Editing a minibinder against a bacterial octanoyltransferase

The site on this octanoyltransferase, from a Leptospiraceae bacterium, posed a problem of mixed chemistry. Along a helix and the neighbouring strands and loops, greasy isoleucine, leucine and phenylalanine side chains lay among lysines and arginines. A binder had to cover the nonpolar surface without stranding those positive charges away from water or a partner.

Target sequence: MIITNKIPNIPYSRYDKIQNFLRKKRREILIFLEHSSCITAGINYKIENLLVKEDFLKEKKIDLFFLKRGGDFTAHEKGQLVIYPHIDLKKRNLHITNFLKVFIDSIQVAIFQTWKLQTVYNEADPGLYIQENPKKKIVSIGVSFKSFFTSFGAAINIQNNLEIFSYINPCGKDSKDIVSIKSLGLDYQKENALIKNFTEKFLQKIEERHWLS

Starting minibinder, 92 residues: MTDDEAFKLLEEAVEKDELSDIQADFAVLAIKAYLQGSEPATVSLIKFVLSIKGDKYTEEDEKVAEEVLEDTKDDPDLKELFKKQLEEFKKQ

Predicted complex (target, then binder):
Amino acid sequence: MIITNKIPNIPYSRYDKIQNFLRKKRREILIFLEHSSCITAGINYKIENLLVKEDFLKEKKIDLFFLKRGGDFTAHEKGQLVIYPHIDLKKRNLHITNFLKVFIDSIQVAIFQTWKLQTVYNEADPGLYIQENPKKKIVSIGVSFKSFFTSFGAAINIQNNLEIFSYINPCGKDSKDIVSIKSLGLDYQKENALIKNFTEKFLQKIEERHWLS
Amino acid sequence: MTDDEAFKLLEEAVEKDELSDIQADFAVLAIKAYLQGSEPATVSLIKFVLSIKGDKYTEEDEKVAEEVLEDTKDDPDLKELFKKQLEEFKKQ
């Protein structure tokens, strides 16, 4: 599988063009990146969960996108690690639910291996939450399965300042319930270890065929 | 030509359903270069993708492939991926 190094400052619109190509040609790649500042709204968004006017976002140079992914609002900014798997589920004979379990488990294992931080998945506001303090969200998760080919993925708060999250209130939650590795006082310089740990676990799991019986 | 202008040409070919499977395999390498911000590699890879006219490797393909090899000289991983894909193309 082709894998990228983590690439900073990628406009969301640039990725959107790339994911469309990958899906149409069914070409697999694992992408690690950081987006330039943006807010995205999934198909289940509620306009009252955007706490600022569009003119404010323009002034801050924050792009706003309305997408066909599941979920409500989320945000991207410098210092947030984005993991986008592009996997042909039909070719691999993988069910959507099996893929989601592999993807989520791989992130959870990688975070634990890197920082000894235990997380729990919440389906209602898709993401990973701190097990000891389940209000605190550290990973946003949103995967598209159009044509049984995955796109988008996960955003992990590593060393981002979290300010952009104060402009949204997904599911009525206070932005102070968004945390990062840095805000938890953990060693955010271990990001490369996280990427390695995730990649090893994810690729191992994707190659296991016993899920297909 | 910029990497953004080159990528726009690739997008147009996709929208018109004009890329073969061989072209698509190389286009993934162009996407990797584009995401990494490697403008010379992006431009030469997209030029190579769009210059492929059939399923058999030609002297014209070799000329453009040499440009890709020069423009990827500072990225050994991308260069190796391209060489491997080139060997698969030559077997057609």

Structures and outcomes alike were computed, not measured: each change in binding reflects how a structure prediction model rated that variant's interface.

The starting binder met the target through its first two helices and the loop between them. A script chose the edits and applied each set to the best design so far, the incumbent. Below, target residues are labelled as such, and all others belong to the binder.

Design 1. Put simply, L19E+D21W+Y34Q was predicted to make the binder stick far less tightly. In the incumbent, loop residue L19 lay against target F21 and made a backbone hydrogen bond to target K25. In helix 2, D21 held target R27 by a salt bridge and a backbone hydrogen bond, while Y34 hydrogen-bonded to target R14 and rested against it and target I18. The variant could not be placed reliably, so its contacts were unknown. Putting a charge beside an aromatic ring, removing an acid and losing a ring could each have contributed.

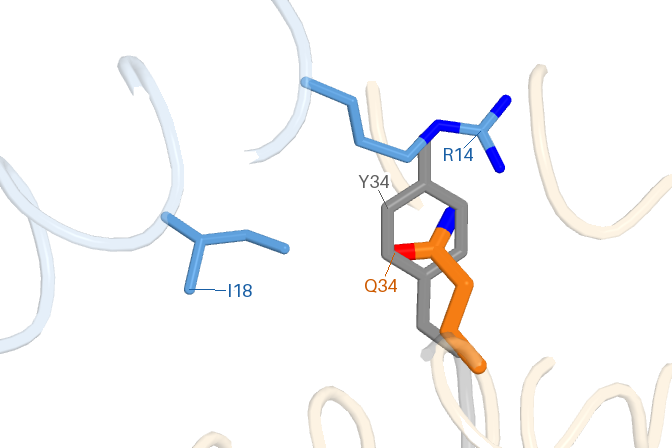
Y34Q near target R14 and I18, with the old side chain gray, the new one orange and the target's residues blue. Each close-up shows one of several predicted models, with close polar atoms joined by dashes; the text counts only contacts that most of the models share.

Design 2. Variant E15Q, scored against the target, showed essentially no change in predicted affinity. Neither the glutamate nor its neutral amide counterpart kept a lasting contact from this spot in helix 1, which probably explains why the charge was dispensable. The starting design remained the incumbent.

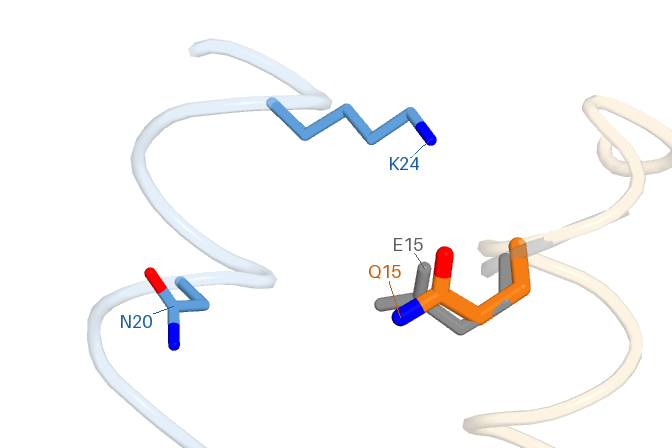
E15Q with target N20 and K24.

Design 3. Applied to this binder, A24Q+A27W+Y34W was predicted to be highly detrimental. All three positions lay in helix 2. Q24 still met target K25, as the alanine had. Where A27 had touched only target F21, W27 also reached target L22, K25 and R27. W34 stayed against target R14 and I18 but lacked the tyrosine's hydrogen bond. Meanwhile, L19 lost its backbone hydrogen bond to target K25, and D21 lost both links to target R27. The added bulk may have levered the loop away, although no single edit could be blamed.

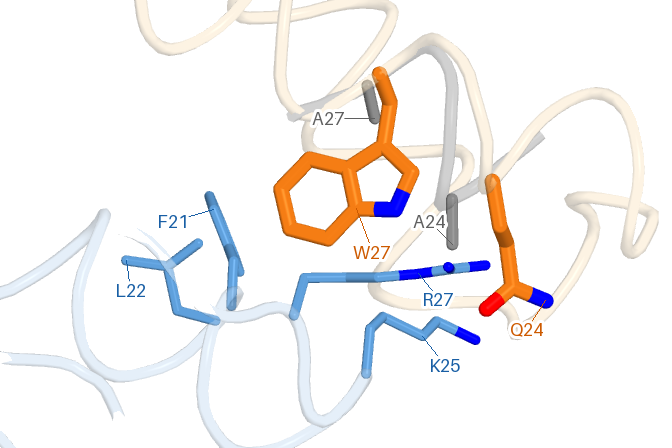
A27W and A24Q with target F21, L22, K25 and R27.

Design 4. One would expect the L19Y+D25L+I31F variant to bind far more weakly than the incumbent. Y19 touched target F21 and K25 but no longer made the backbone hydrogen bond. In helix 2, L25 could only lean on target R27 where D25 had formed a salt bridge, and the bridge from D21 vanished too. F31 met target I18 and F21, just as the isoleucine had. Nonpolar contact had apparently been a poor substitute for polar pairing.

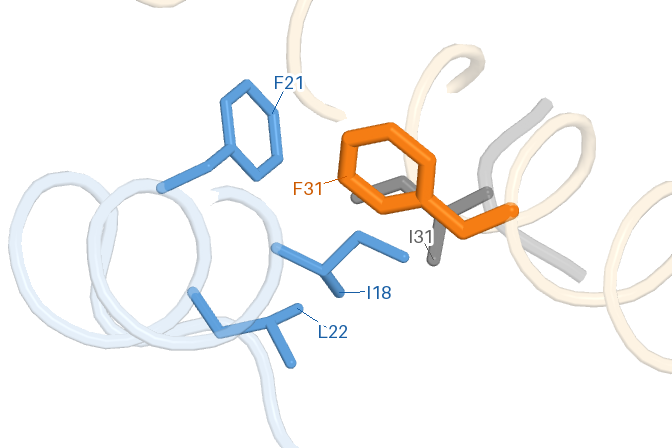
I31F with target I18, F21 and L22.

Design 5. With A24W alone, the binder was predicted to bind far worse. The alanine had sat against target K25, and the tryptophan spread to target F21 and R27 as well. E11 gained contact with target F21, but A27 lost its own, and L19's backbone hydrogen bond to target K25 disappeared. The likely lesson was that a small residue here allowed a close approach, which a large ring obstructed despite touching more of the target.

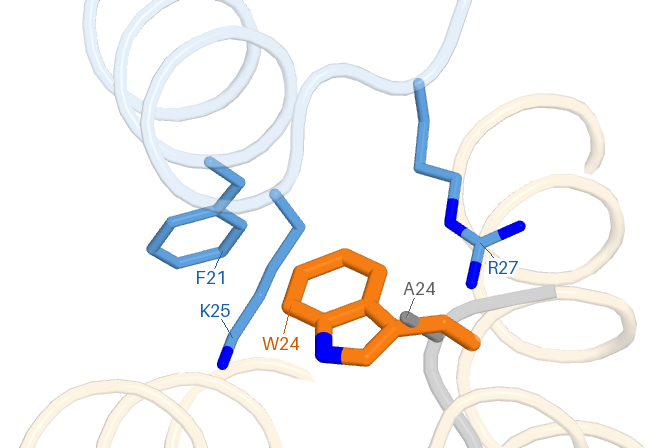
A24W with target F21, K25 and R27.

Design 6. E15D: no appreciable change in predicted binding. The shorter acid formed a salt bridge with target K24, where glutamate had lacked a regular partner. Ion pairs at the edge of an interface compete with water and often add little, which could explain this result. The edit was not kept.

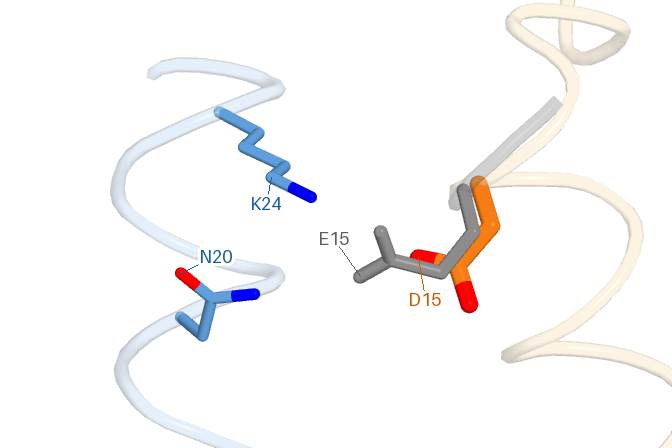
E15D with target N20 and K24.

Design 7. In short, D4E+D21N+V28R made the binder stick less tightly in the prediction. E4, in helix 1, preserved the salt bridge to target R14. N21 retained the backbone hydrogen bond to target R27 but could not form the ion pair. R28, in helix 2, kept valine's contacts with target I2 and R27 and added a hydrogen bond to the backbone of target E28. Placing a positive charge beside the target's arginine while removing a nearby acid plausibly outweighed that gain.

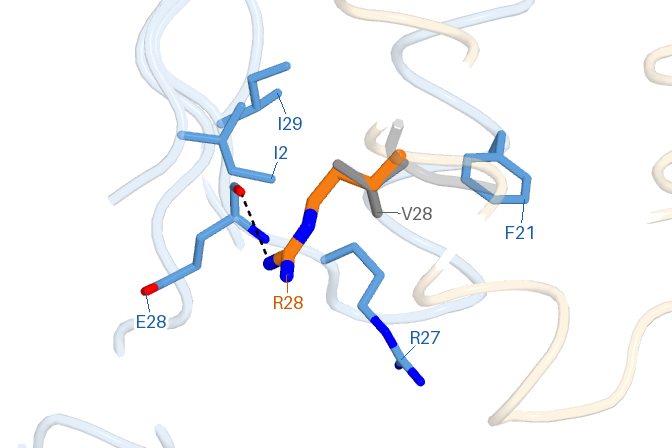
V28R with target I2, F21, R27, E28 and I29.

Design 8. Variant D21W+D25Y showed a large loss in predicted affinity for the target. Both aspartates had formed salt bridges with target R27. W21 made no persistent contact, so the backbone hydrogen bond went too, and Y25 merely lay against the arginine. Aromatic rings can interact well with arginine, but here they seemed unable to replace the acids.

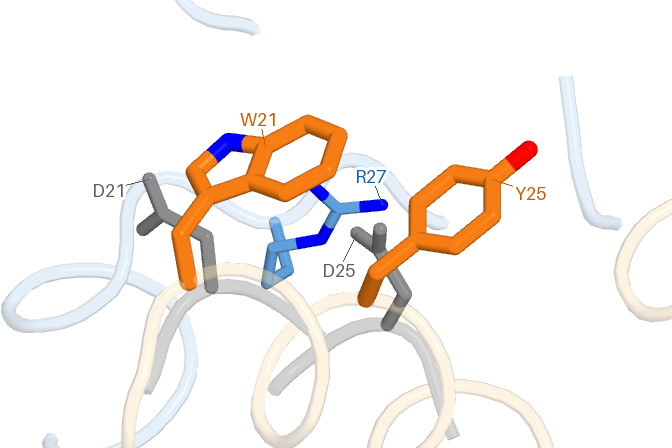
D21W and D25Y with target R27.

Design 9. Applied to the incumbent, E11A+D25M+Y34W was predicted to be detrimental. Shortening E11 in helix 1 ended its contact with target K17. M25 only grazed target R27, and neither position 25 nor D21 still formed a salt bridge. W34 again kept its neighbours but not the hydrogen bond to target R14. V28 picked up target I29, while F7 lost target I18. With losses spread across both helices, the cost could not be assigned to one edit.

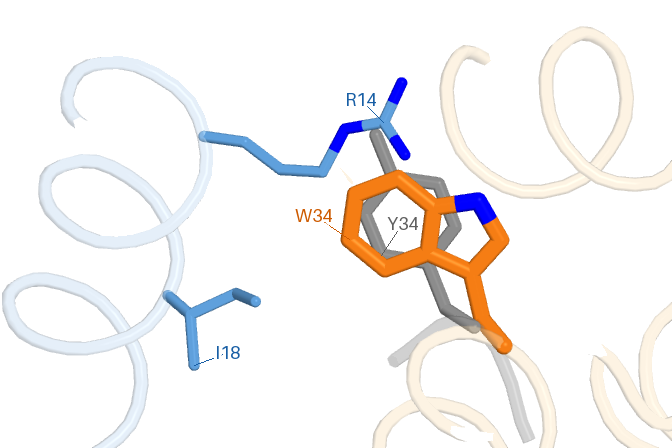
Y34W with target R14 and I18.

Design 10. One would expect the D21N variant to bind about as tightly as the incumbent. Asparagine gave up the salt bridge to target R27 but kept the backbone hydrogen bond, and D25 still supplied an acid. The charge at position 21 thus appeared expendable. That pointed toward V28R, or the combination of edits, in design 7, although D4E was never tested alone. The incumbent stayed.

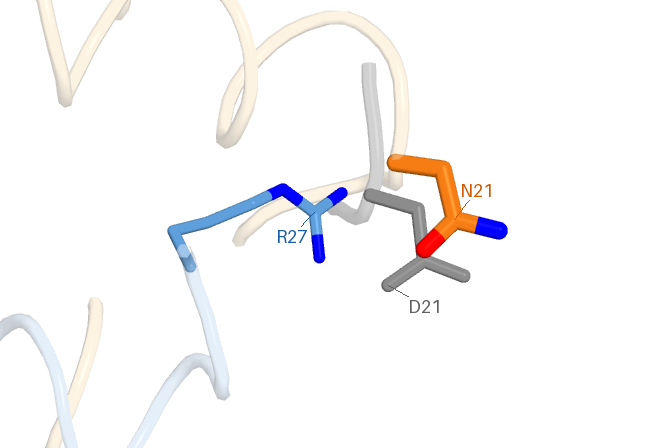
D21N with target R27.

Design 11. With L35Y, the binder was predicted to bind about equally well. L35, in helix 2, had touched target I7, I18 and I31. Tyrosine kept target I7 and I31 and exchanged target I18 for target T4 and L33. Elsewhere, E11 gained a salt bridge to target R14 and E15 one to target K17, while D21 lost its bridge and Q36 left target I7. The site seemed to have room for a ring, with gains and losses roughly cancelling. The edit was not carried forward.

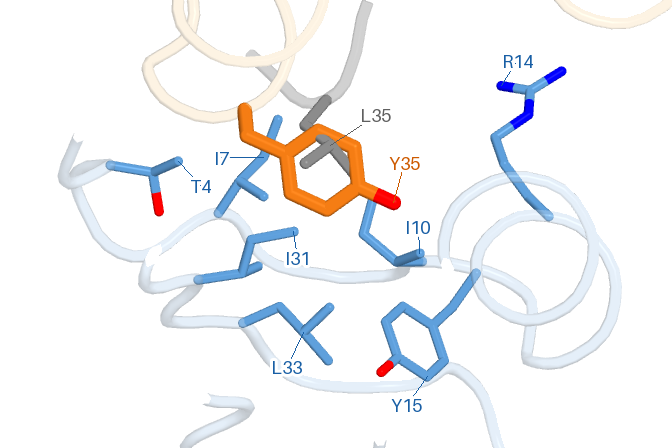
L35Y with target T4, I7, I10, R14, Y15, I31 and L33.

Design 12. I31L+T58S+D61S: a better binder, by prediction. Leucine kept isoleucine's contacts with target I18 and F21 and also reached target L22. Position 58, in a loop, and position 61, in helix 4, had no sustained target contact before or after. A better fit to the greasy patch was one possibility, but the serines could have acted indirectly. This design became the incumbent, with all three edits.

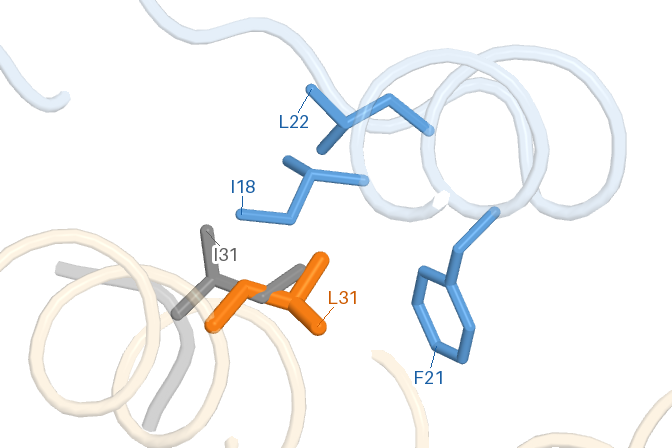
I31L with target I18, F21 and L22.

Design 13. Put simply, V14M was predicted to make the binder stick more tightly. In helix 1, valine had touched target F21 and K24, whereas methionine engaged only target F21. Around it, E11 gained salt bridges to target R14 and K17, and F7 moved from target K17 to target R14. D3 lost a bridge to target R14, and L10 left target F21. Flexible, sulfur-bearing methionine often suits an aromatic ring, and it may have let the helix settle more favorably. V14M joined the incumbent.

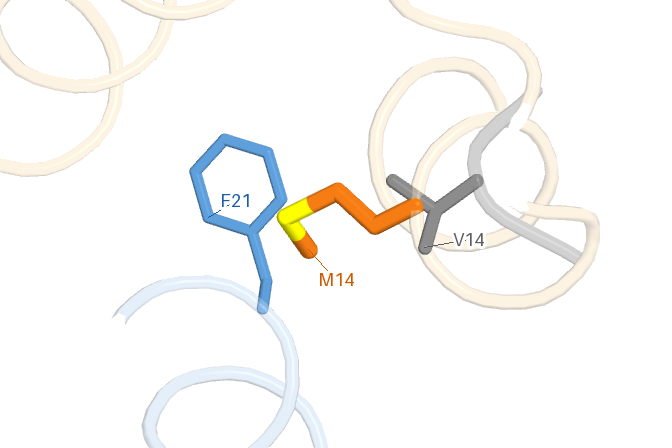
V14M with target F21, the old binder laid onto the new pose.

Design 14. Variant L29W+Q36N, scored against the target, showed a loss in predicted affinity. In helix 2, W29 pressed against target I2, which leucine had only brushed. Q36 had touched target T4 and N5; the shorter N36 lost target T4 but hydrogen-bonded to the backbone of target N5. These mixed changes did not clearly explain the decline, and the edits were discarded.

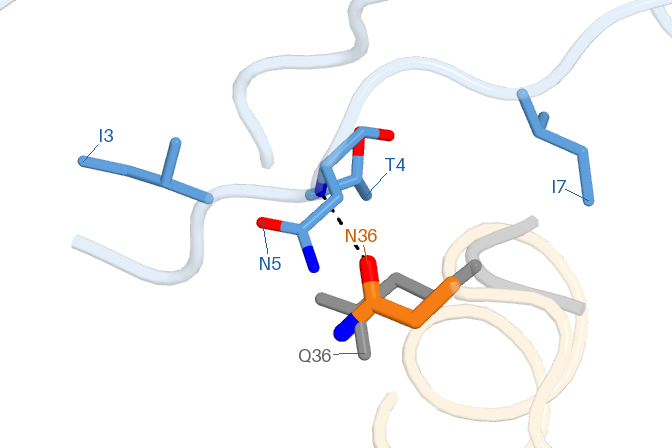
Q36N with target I3, T4, N5 and I7.

Design 15. Applied to this binder, K32T was predicted to be detrimental. The lysine, in helix 2, had lain along target I2 and hydrogen-bonded to the backbone of target I3. Threonine lost that bond and only skimmed target I2 and I29. L35 and Q36 both left target T4, and E11 no longer rested against target K17, although Q36 gained target I7. Lysine's reach probably mattered, providing a nonpolar stem and a donor at its tip. K32 was retained.

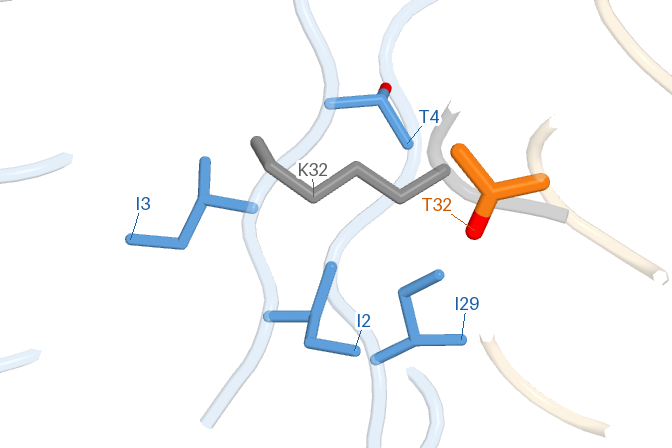
K32T with target I2, I3, T4 and I29.

Design 16. One would expect the L31I+E66K variant to bind more tightly than the incumbent. The restored isoleucine touched target I18 and F21, as leucine did in that incumbent, and position 66, in helix 4, stayed clear of the target with either charge. The contacts did not explain the gain. Because both directions of the swap at position 31 accompanied improvements, neither isomer could be called superior. Both edits were kept.

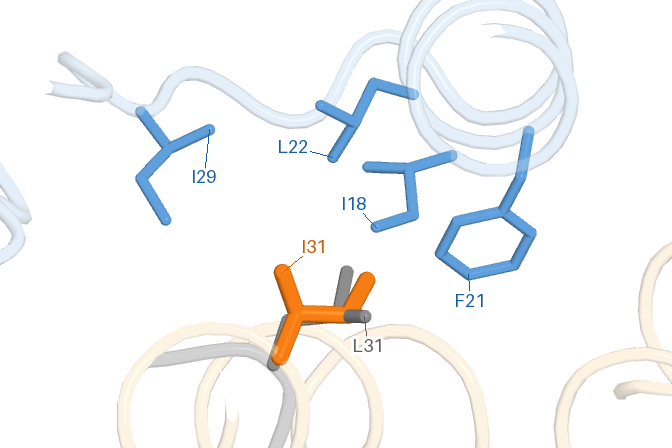
L31I with target I18, F21, L22 and I29.

Design 16 was the best overall, differing from the start by V14M+T58S+D61S+E66K. It was predicted to bind far better than the starting design, with a confidently modelled interface.

Final sequence: MTDDEAFKLLEEAMEKDELSDIQADFAVLAIKAYLQGSEPATVSLIKFVLSIKGDKYSEESEKVAKEVLEDTKDDPDLKELFKKQLEEFKKQ

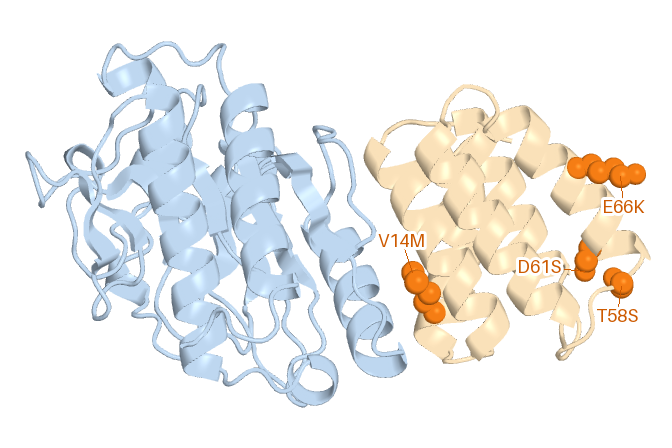
The final complex, with the target pale blue, the binder pale orange and side chains that differ from the start shown as orange spheres.

For this target, the predictions favored a close-fitting nonpolar centre with polar anchors around it. Target I18 and F21 were covered by F7, M14, L19, A24, A27 and I31. Methionine at 14 was the only gain traced to a single edit, and position 31 accepted isoleucine or leucine. V28 and L35 extended the nonpolar surface, with tyrosine tolerated at 35.

Among the anchors, the predictions favored a long hydrogen-bond donor at 32 and preserved backbone hydrogen bonds from positions 19 and 21 to target K25 and R27. They also leaned toward an acid at 25 for target R27 and tyrosine at 34 for target R14, though those positions were only edited in combinations. D4 and E11 supplied acids for target R14 and K17, while the charges at 15 and 21 were individually dispensable in the starting design.

The predictions argued against tryptophan at 24, threonine at 32 and aromatic rings replacing both acids beside target R27, and less directly against bulk at 27 or arginine at 28. Extra contact was not favored when it came at the expense of the polar anchors.